Student: A loop proline sits among the starting nanobody's aromatic side chains. It belongs to the target, bacteriophage lambda head decoration protein D from Negativicutes.

The target sequence is: MASLETMTGVTYDELIAGPEVATMTKNVTFKSGTNVKRGALLSIDAGTGKVIATPAAIAAVEADAEHNIEAQDAVPAGVAVYIAKEDVDASAADAVGTVYTRGFFNREKLIASTGDTVTGHEEELRGVGIVLSSLK

The starting nanobody is: QVQLVEYGGGSVQAGGYLRLSCVASGSFFVYYSMGWYRQAPGKERELVASISYEEKINYADSVKGRFTISRDNAKNTVYLQMNSLKPEDTAVYYCAAEPGWAPGYAYWGQGTQVTVSS

A model of the two together, with the target as the first chain:
């Protein structure tokens, strides 16, 4: 339902870039330990099927024989598949929240995890029908 | 950028006890399944115990009833309480973390030696 704060063709907080792609939403379970703001990139935890904040990639660890550190492979970033529609605080326990599954979003209003970028997830998001505004 | 550091290894006599801890640095610890593995000389590394962040726990048959795994997500720490130690528990014990968003990847600590003398 549209609110009185919605401007013509623009949402109140400008997260939605325009009507060019119809928005679709659903309710999902956010995994305990997750705390996100509206506009956050979201991934699915493979073990539980619950929604998490998209984790940043983790750099490889170089071997260091002097300190008995074994080499370790890089871990990829999470695959972004949703955008948070609302703030969700699941820090203490699972919580239900609403996500966008499709739509046209202002890339400058999306939120990536520390050490990650929105641009790095653009193609996987487009693959699920989440389109980002052009780079300026 | 994620590091795991094990503490609490040492030498004990059979029947004794030790408590291992593993402190993780880095983000997203709550999204990791944590485990303890061990490797005796000349043997392959084997799972001892694992715990998901929802605290679902698995143990190797050889340690059930004697070892207890737990985690403190606020401190990014996983523990292994080892009771009724036997000489066959002698090994280097490794902490491991498996990211929930990237199954098949794992981070390993440097290991801590546990020696159980008869």
């Amino acid at each position: 339902m549209a609110s009185l704060e919605t401007m013509t063709g623009v949402t109140y907080d400008e997260l939605i870039a325009g009507p060019e792609v119809a928005t679709m939403t659903k309710n999902v379970t956010f995994k305990s330990g997750t705390n996100v703001k509206r506009g956050a990139l979201l991934s699915i935890d493979a073990g539980t099927g619950k929604v998490i904040a998209t984790p940043a990639a983790i750099a490889a660890v170089e071997a260091d024989a002097e300190h008995n550190i074994e080499a370790q492979d890089a871990v990829p970033a999470g695959v972004a598949v949703y955008i948070a529609k609302e703030d969700v605080d699941a820090s203490a326990a699972d919580a239900v929240g609403t996500v966008y599954t499709r739509g046209f979003f202002n890339r400058e209003k999306l939120i990536a995890s520390t050490g990650d970028t929105v641009t790095g997830h653009e193609e996987e998001l487009r693959g699920v029908g989440i389109v980002l505004s052009s780079l300026k | 950028q994620v590091q795991l550091v094990e503490y609490g290894g040492g030498s004990v006599q059979a029947g004794g006890y030790l408590r291992l801890s593993c402190v993780a640095s880095g983000s997203f610890f709550v999204y990791y399944s944590m485990g303890w593995y061990r490797q005796a000389p000349g043997k392959e590394r084997e799972l001892v115990a694992s715990i998901s962040y929802e605290e679902k726990i698995n143990y190797a048959d050889s340690v059930k009833g004697r070892f207890t795994i737990s985690r403190d997500n606020a401190k990014n720490t996983v523990y292994l309480q080892m009771n009724s130690l036997k000489p066959e528990d002698t090994a280097v014990y490794y902490c491991a973390a498996e990211p929930g968003w990237a199954p098949g990847y794992a981070y390993w600590g440097q290991g801590t030696q546990v020696t159980v003398s008869s």

Tutor: That is target Pro55, touched by binder Phe28, Tyr31 and Trp101. Numbering runs sequentially along each chain rather than following an antibody scheme. Every structure and binding verdict here comes from computation, not from experiment.

Student: The first trial pairs E54I with Y105R. Tell me if that compromises binding.

Tutor: Yes, predicted binding is compromised. Glu54 in CDR2 starts against target Lys31, and Tyr105 in CDR3 lies along target Ala74, Val75 and Pro76. Arginine may suit that nonpolar stretch poorly, but the variant cannot be placed reliably. The starting design remains the current lead.

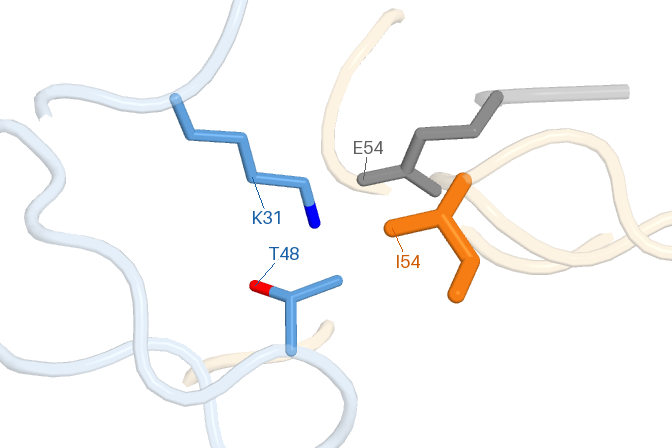
E54I is overlaid on the earlier pose near target Lys31 and Thr48, with the old side chain gray, the new one orange and target residues blue. Dashes in these pictures mark polar contacts in a single prediction; some don't hold up in repeat predictions, and the text doesn't count them.

Student: Would I regret ordering F28E with G100V?

Tutor: Probably; predicted binding gets worse. Binder Phe28 rests on target Pro55 and Ser113, while binder Gly100 shares a backbone hydrogen bond with target Ala46. A charge against proline could be costly, though without a dependable pose I cannot blame either swap.

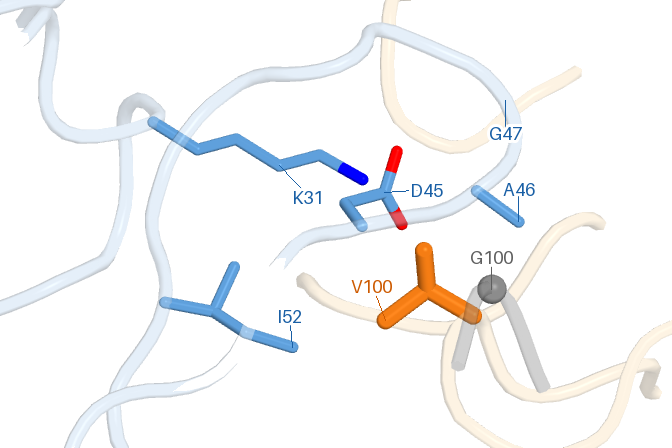
G100V is overlaid on the earlier pose near target Asp45, Ala46 and Ile52.

Student: Is Y31F with G100T an upgrade?

Tutor: No, a predicted downgrade, with uncertain docking. Binder Tyr31 touches target Ile52 and Pro55 and hydrogen-bonds to Thr34 and the Ala53 backbone. Phenylalanine keeps the ring but lacks the hydroxyl for such bonds, while threonine adds bulk at position 100. Either could matter.

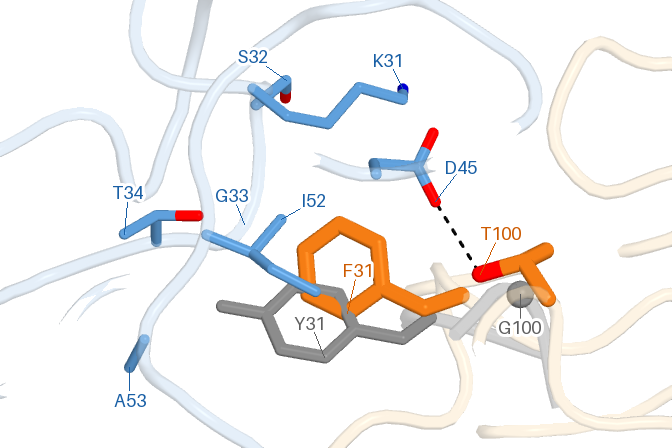
Y31F and G100T appear with target Thr34, Asp45, Ile52 and Ala53.

Student: Tell me if P99D with W101Y compromises binding.

Tutor: Yes, it is expected to. Binder Pro99 touches target Val75. Binder Trp101 nestles among target Pro55, Ile58, Val75 and Gly78, hydrogen-bonding to the Pro76 backbone. No trustworthy pose emerges, but a charge and a smaller ring plausibly fit this greasy patch less well.

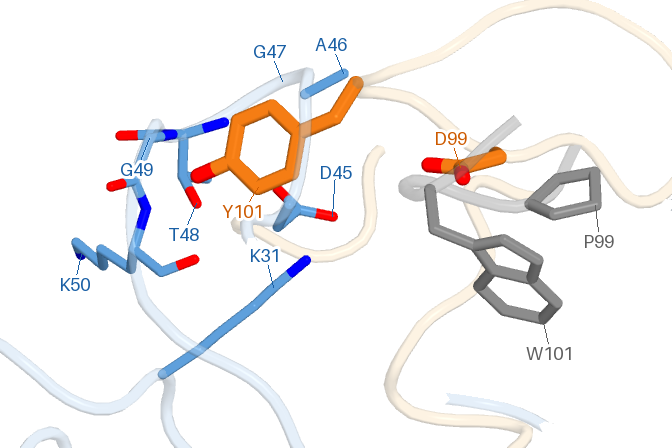
W101Y and P99D are overlaid on the earlier pose, with target Lys31, Asp45, Ala46 and Lys50.

Student: Is Y32P with Y105M something I'd regret ordering?

Tutor: Probably; modelled binding worsens. Binder Tyr32 only grazes target Ile58, but proline could reshape CDR1, and methionine gives up the flat ring against target Val75 and Pro76. Both are guesses, since the variant's placement is unresolved.

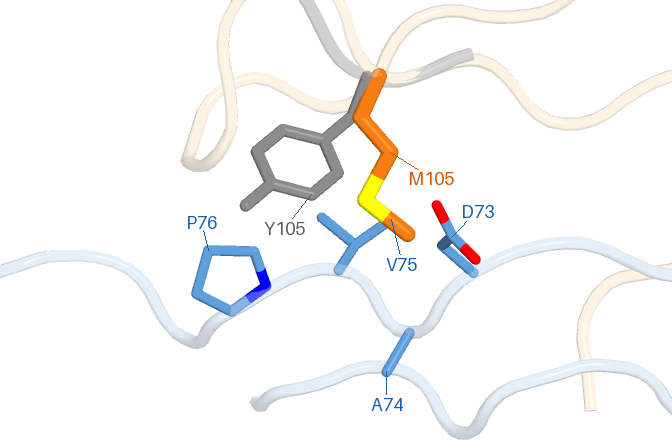
Y105M is overlaid on the earlier pose beside target Ala74, Val75 and Pro76.

Student: Is Y53S with G100V an upgrade?

Tutor: Yes, a large predicted upgrade, and it becomes the current lead. Where binder Tyr53 leans on target Ser32, serine hydrogen-bonds to target Lys31. Binder Val100 keeps the backbone bond to target Ala46 and adds packing against Asp45. Binder Tyr31 also reaches target Lys31, and binder Glu54 meets target Thr48, though it nears the like charge of Asp45. G100V fares worse alongside F28E, so its partner matters, and neither swap here earns sole credit.

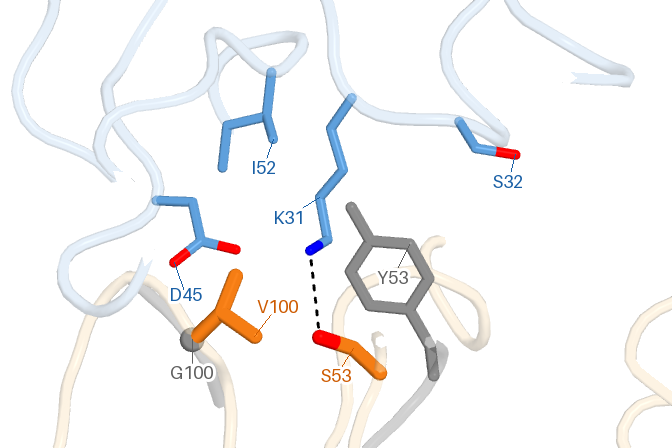
G100V and Y53S appear with target Lys31, Ser32, Asp45 and Ile52.

Student: Tell me if adding V30W and Y31V compromises binding.

Tutor: Yes, severely in the prediction, which finds no convincing pose. Binder Val30 sits against target Gly33, where tryptophan may be too bulky. Valine at position 31 cannot supply tyrosine's reach or its hydrogen bonds to target Thr34 and Ala53.

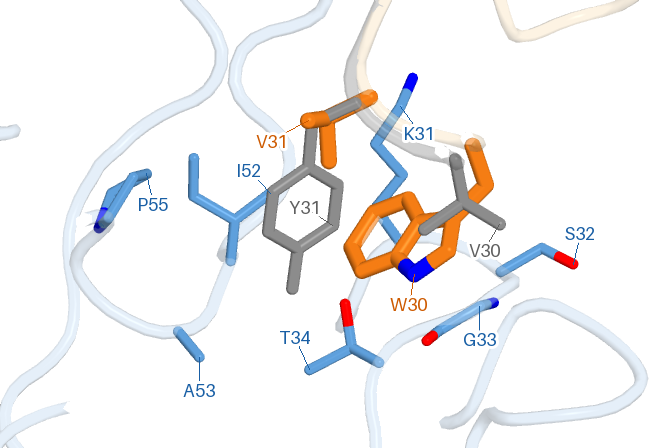
Y31V and V30W are overlaid on the earlier pose near target Gly33, Thr34 and Ile52.

Student: Would I regret ordering F28I with Y31M?

Tutor: Probably; predicted binding gets far worse. Binder Ile28 loses phenylalanine's hold on target Pro55 and Ser113. Binder Met31 still touches target Lys31 and Ile52 but gives up Pro55 and the hydrogen bonds. The nanobody shifts, bringing its Pro99 onto target Val75 while its Val2 and Val30 lose contact. This suggests the rings around target Pro55 help seat CDR1.

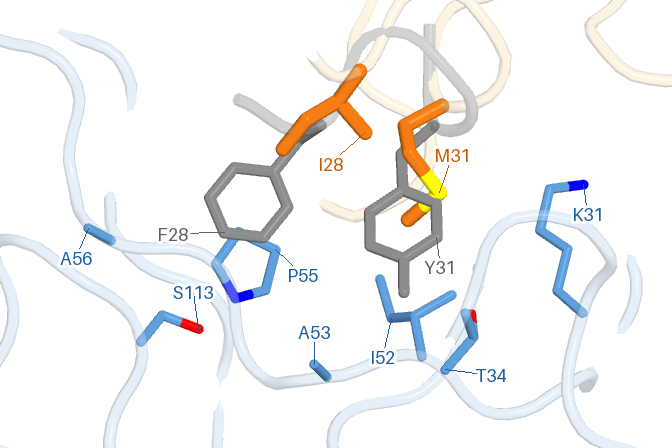
Y31M and F28I appear with target Lys31, Ile52, Pro55 and Ser113.

Student: Is Y31L with E54R an upgrade?

Tutor: No, a steep predicted downgrade, without a reliable pose. In the current lead, Glu54 forms salt bridges with target Lys31 and Lys50, which arginine would probably repel. Leucine also removes binder Tyr31's ring and hydroxyl.

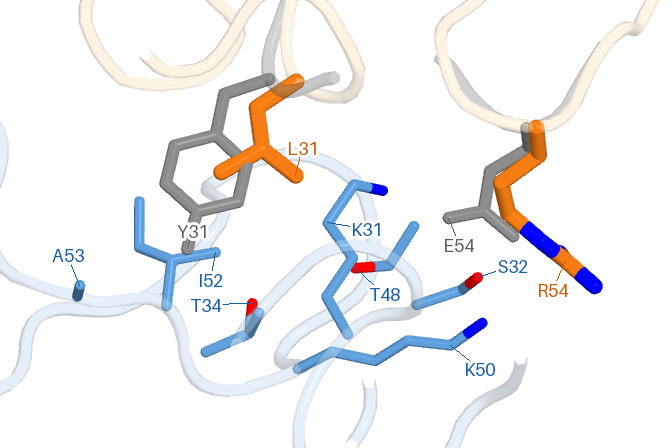
E54R and Y31L are overlaid on the earlier pose near target Lys31, Thr34 and Lys50.

Student: Tell me if V30T with Y105H compromises binding.

Tutor: No, predicted binding is about the same, and the current lead stays. Binder Thr30 touches target Gly33 as the similarly shaped valine does. Binder His105 keeps target Val75 and Pro76 but loses Ala74, and binder Trp101 trades target Ile58 for Ile52. A smaller ring seems adequate at position 105.

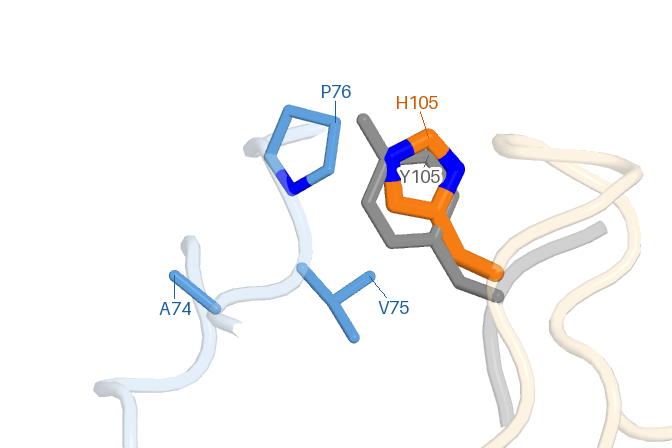
Y105H appears beside target Ala74, Val75 and Pro76.

Student: Is S53Y with Y105L an order I'd regret?

Tutor: Probably; computed binding falls sharply, and the docking is unclear. Restoring tyrosine removes the serine that bonds to target Lys31. Leucine is nonpolar but lacks a flat face for target Val75 and Pro76. Either loss could contribute.

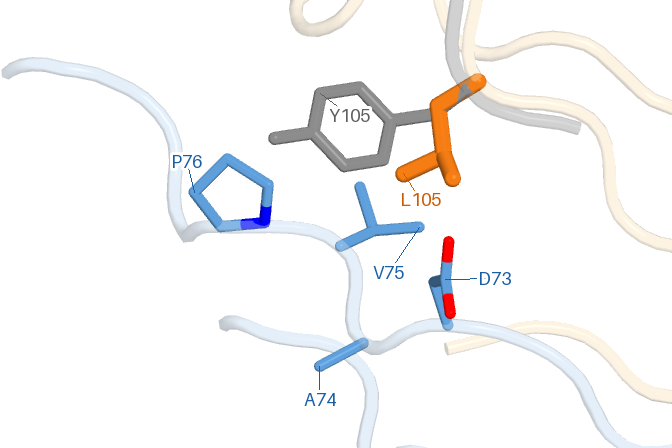
Y105L is overlaid on the earlier pose beside target Ala74, Val75 and Pro76.

Student: Is Y31W with W101K an upgrade?

Tutor: No, a large predicted downgrade. Tryptophan may be too big for binder Tyr31's place by target Thr34 and Ile52. Lysine puts a charge where binder Trp101 covers target Pro55, Ile58 and Val75. No credible pose is available to check either idea.

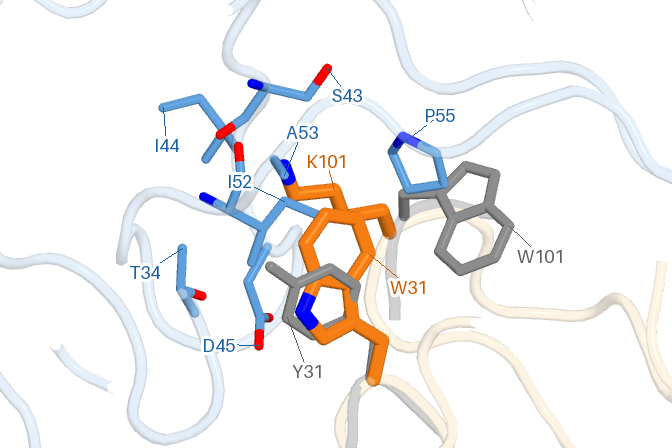
W101K and Y31W are overlaid on the earlier pose near target Thr34, Asp45, Ile52 and Pro55.

Student: Tell me if Y31N with Y107G compromises binding.

Tutor: Yes, modelled binding suffers badly. Binder Asn31 hydrogen-bonds to target Lys31 and keeps Ile52, but loses Thr34, Ala53 and Pro55. Binder Tyr107 lies against target Ile58, Gln72 and Val75 and bonds to the Ala59 backbone, whereas glycine merely brushes Gln72. Binder Glu54 also loses its salt bridge to target Lys31, and binder Val2 leaves target Ile58.

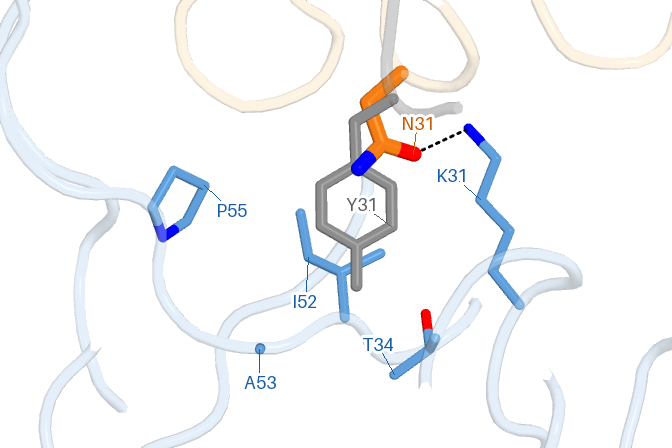
Y31N appears with target Lys31, Thr34, Ile52, Ala53 and Pro55.

Student: Would I regret ordering F28L with A102S?

Tutor: Probably; expected binding is far worse, with no settled pose. Leucine removes the ring against target Pro55 and Ser113, and serine adds polarity where binder Ala102 meets target Pro76. Either modest change might spoil a close fit.

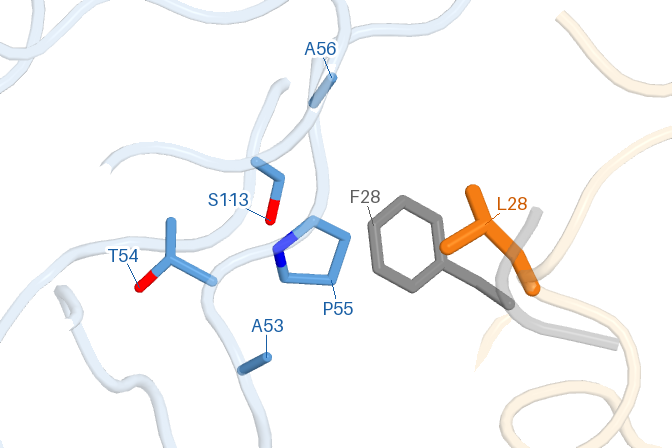
F28L is overlaid on the earlier pose near target Pro55 and Ser113.

Student: Is V30P with Y32F an upgrade?

Tutor: Yes, a predicted upgrade, and both swaps join the current lead. Binder Pro30 still rests on target Gly33, and binder Phe32 skims target Ile58 as tyrosine does. Binder Val100 and Pro103 lose their backbone bond and packing, respectively, with target Ala46. The contacts don't explain the gain; perhaps proline steadies CDR1.

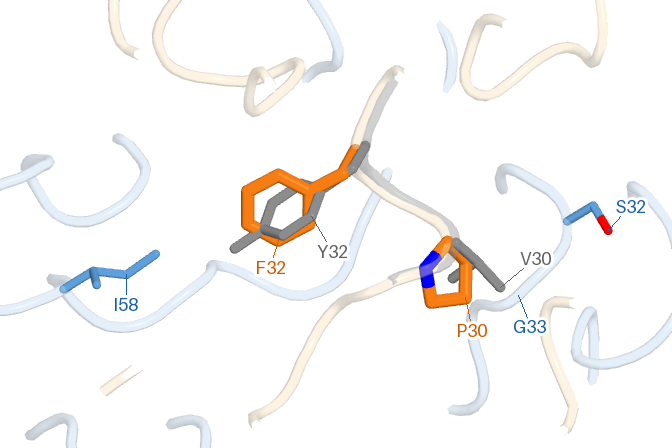
V30P and Y32F appear with target Ser32, Gly33 and Ile58.

Student: Tell me if A106L with Y107K compromises binding.

Tutor: It doesn't; it strengthens predicted binding, so the current lead takes both swaps. Binder Leu106, like alanine, hardly reaches target Gln72. Binder Lys107 exchanges tyrosine's packing and hydrogen bond for glancing contacts, including target Ile58, Gln72 and Asp73, while binder Phe32 settles against target Ile58. Attraction to acidic Asp73 might help, but no salt bridge appears, and the cause remains uncertain.

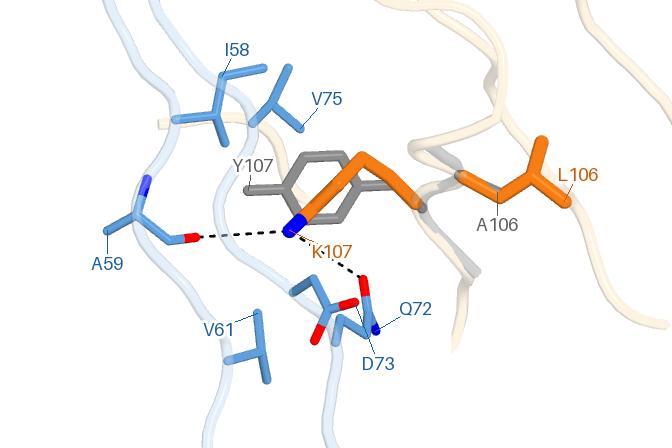
Y107K and A106L appear with target Ile58, Ala59, Gln72 and Asp73.

Student: Is W101H with A102Y something I'd regret ordering?

Tutor: Probably; predicted binding gets far worse, and the variant has no clear placement. Histidine likely covers less of target Pro55, Ile58 and Val75 than tryptophan, while tyrosine may crowd target Pro76 where alanine fits.

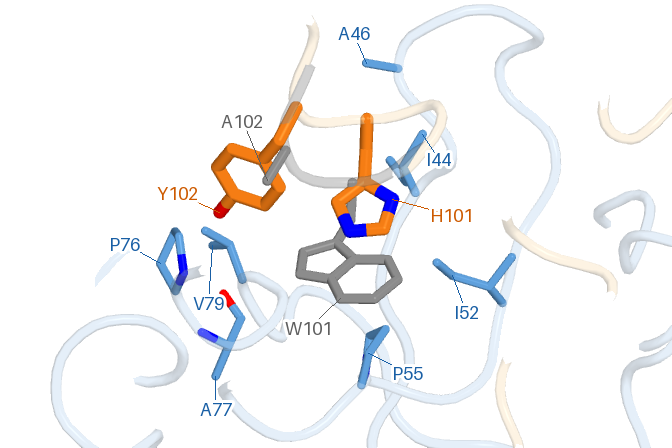
W101H and A102Y are overlaid on the earlier pose near target Ile52, Pro55 and Pro76.

Student: Which design comes out best overall?

Tutor: The one carrying V30P, Y32F, Y53S, G100V, A106L and Y107K. It is predicted to bind far better than the start, with a confidently modelled interface.

Its sequence is: QVQLVEYGGGSVQAGGYLRLSCVASGSFFPYFSMGWYRQAPGKERELVASISSEEKINYADSVKGRFTISRDNAKNTVYLQMNSLKPEDTAVYYCAAEPVWAPGYLKWGQGTQVTVSS

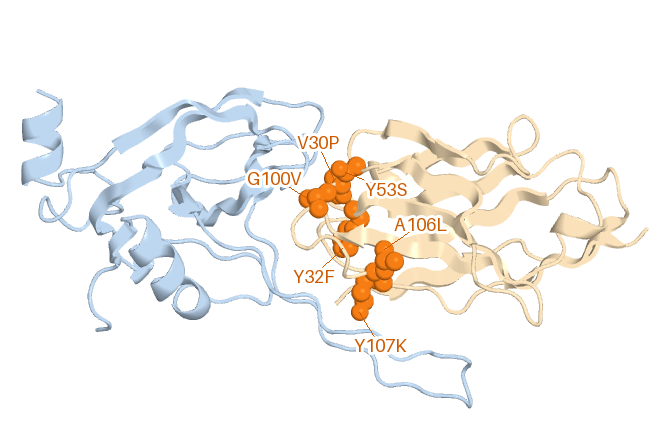
The whole final complex shows the target in pale blue and the binder in pale orange, with side chains that differ from the start as orange spheres.

Student: So what does this target want from a binder?

Tutor: The predictions favor aromatics around target Pro55: binder Phe28, Tyr31 with its hydrogen-bonding hydroxyl, and Trp101 spanning the nonpolar patch. Along target Val75 and Pro76, they favor a small binder Ala102 and a ring at position 105, tyrosine or histidine. Binder Ser53 and acidic Glu54 suit the target's Lys31 and Lys50 region, and binder Val100 fits against target Asp45.

The binder pairs Pro30 with Phe32 and Leu106 with Lys107 are also favored, for less obvious reasons. The framework contributes too, including a salt bridge from its Arg45 to target Glu70.

The predictions discourage replacing binder Phe28, Tyr31 or Trp101, removing the acid at 54, or losing the ring at 105. Because every trial changes a pair of residues, each single-position preference remains an inference.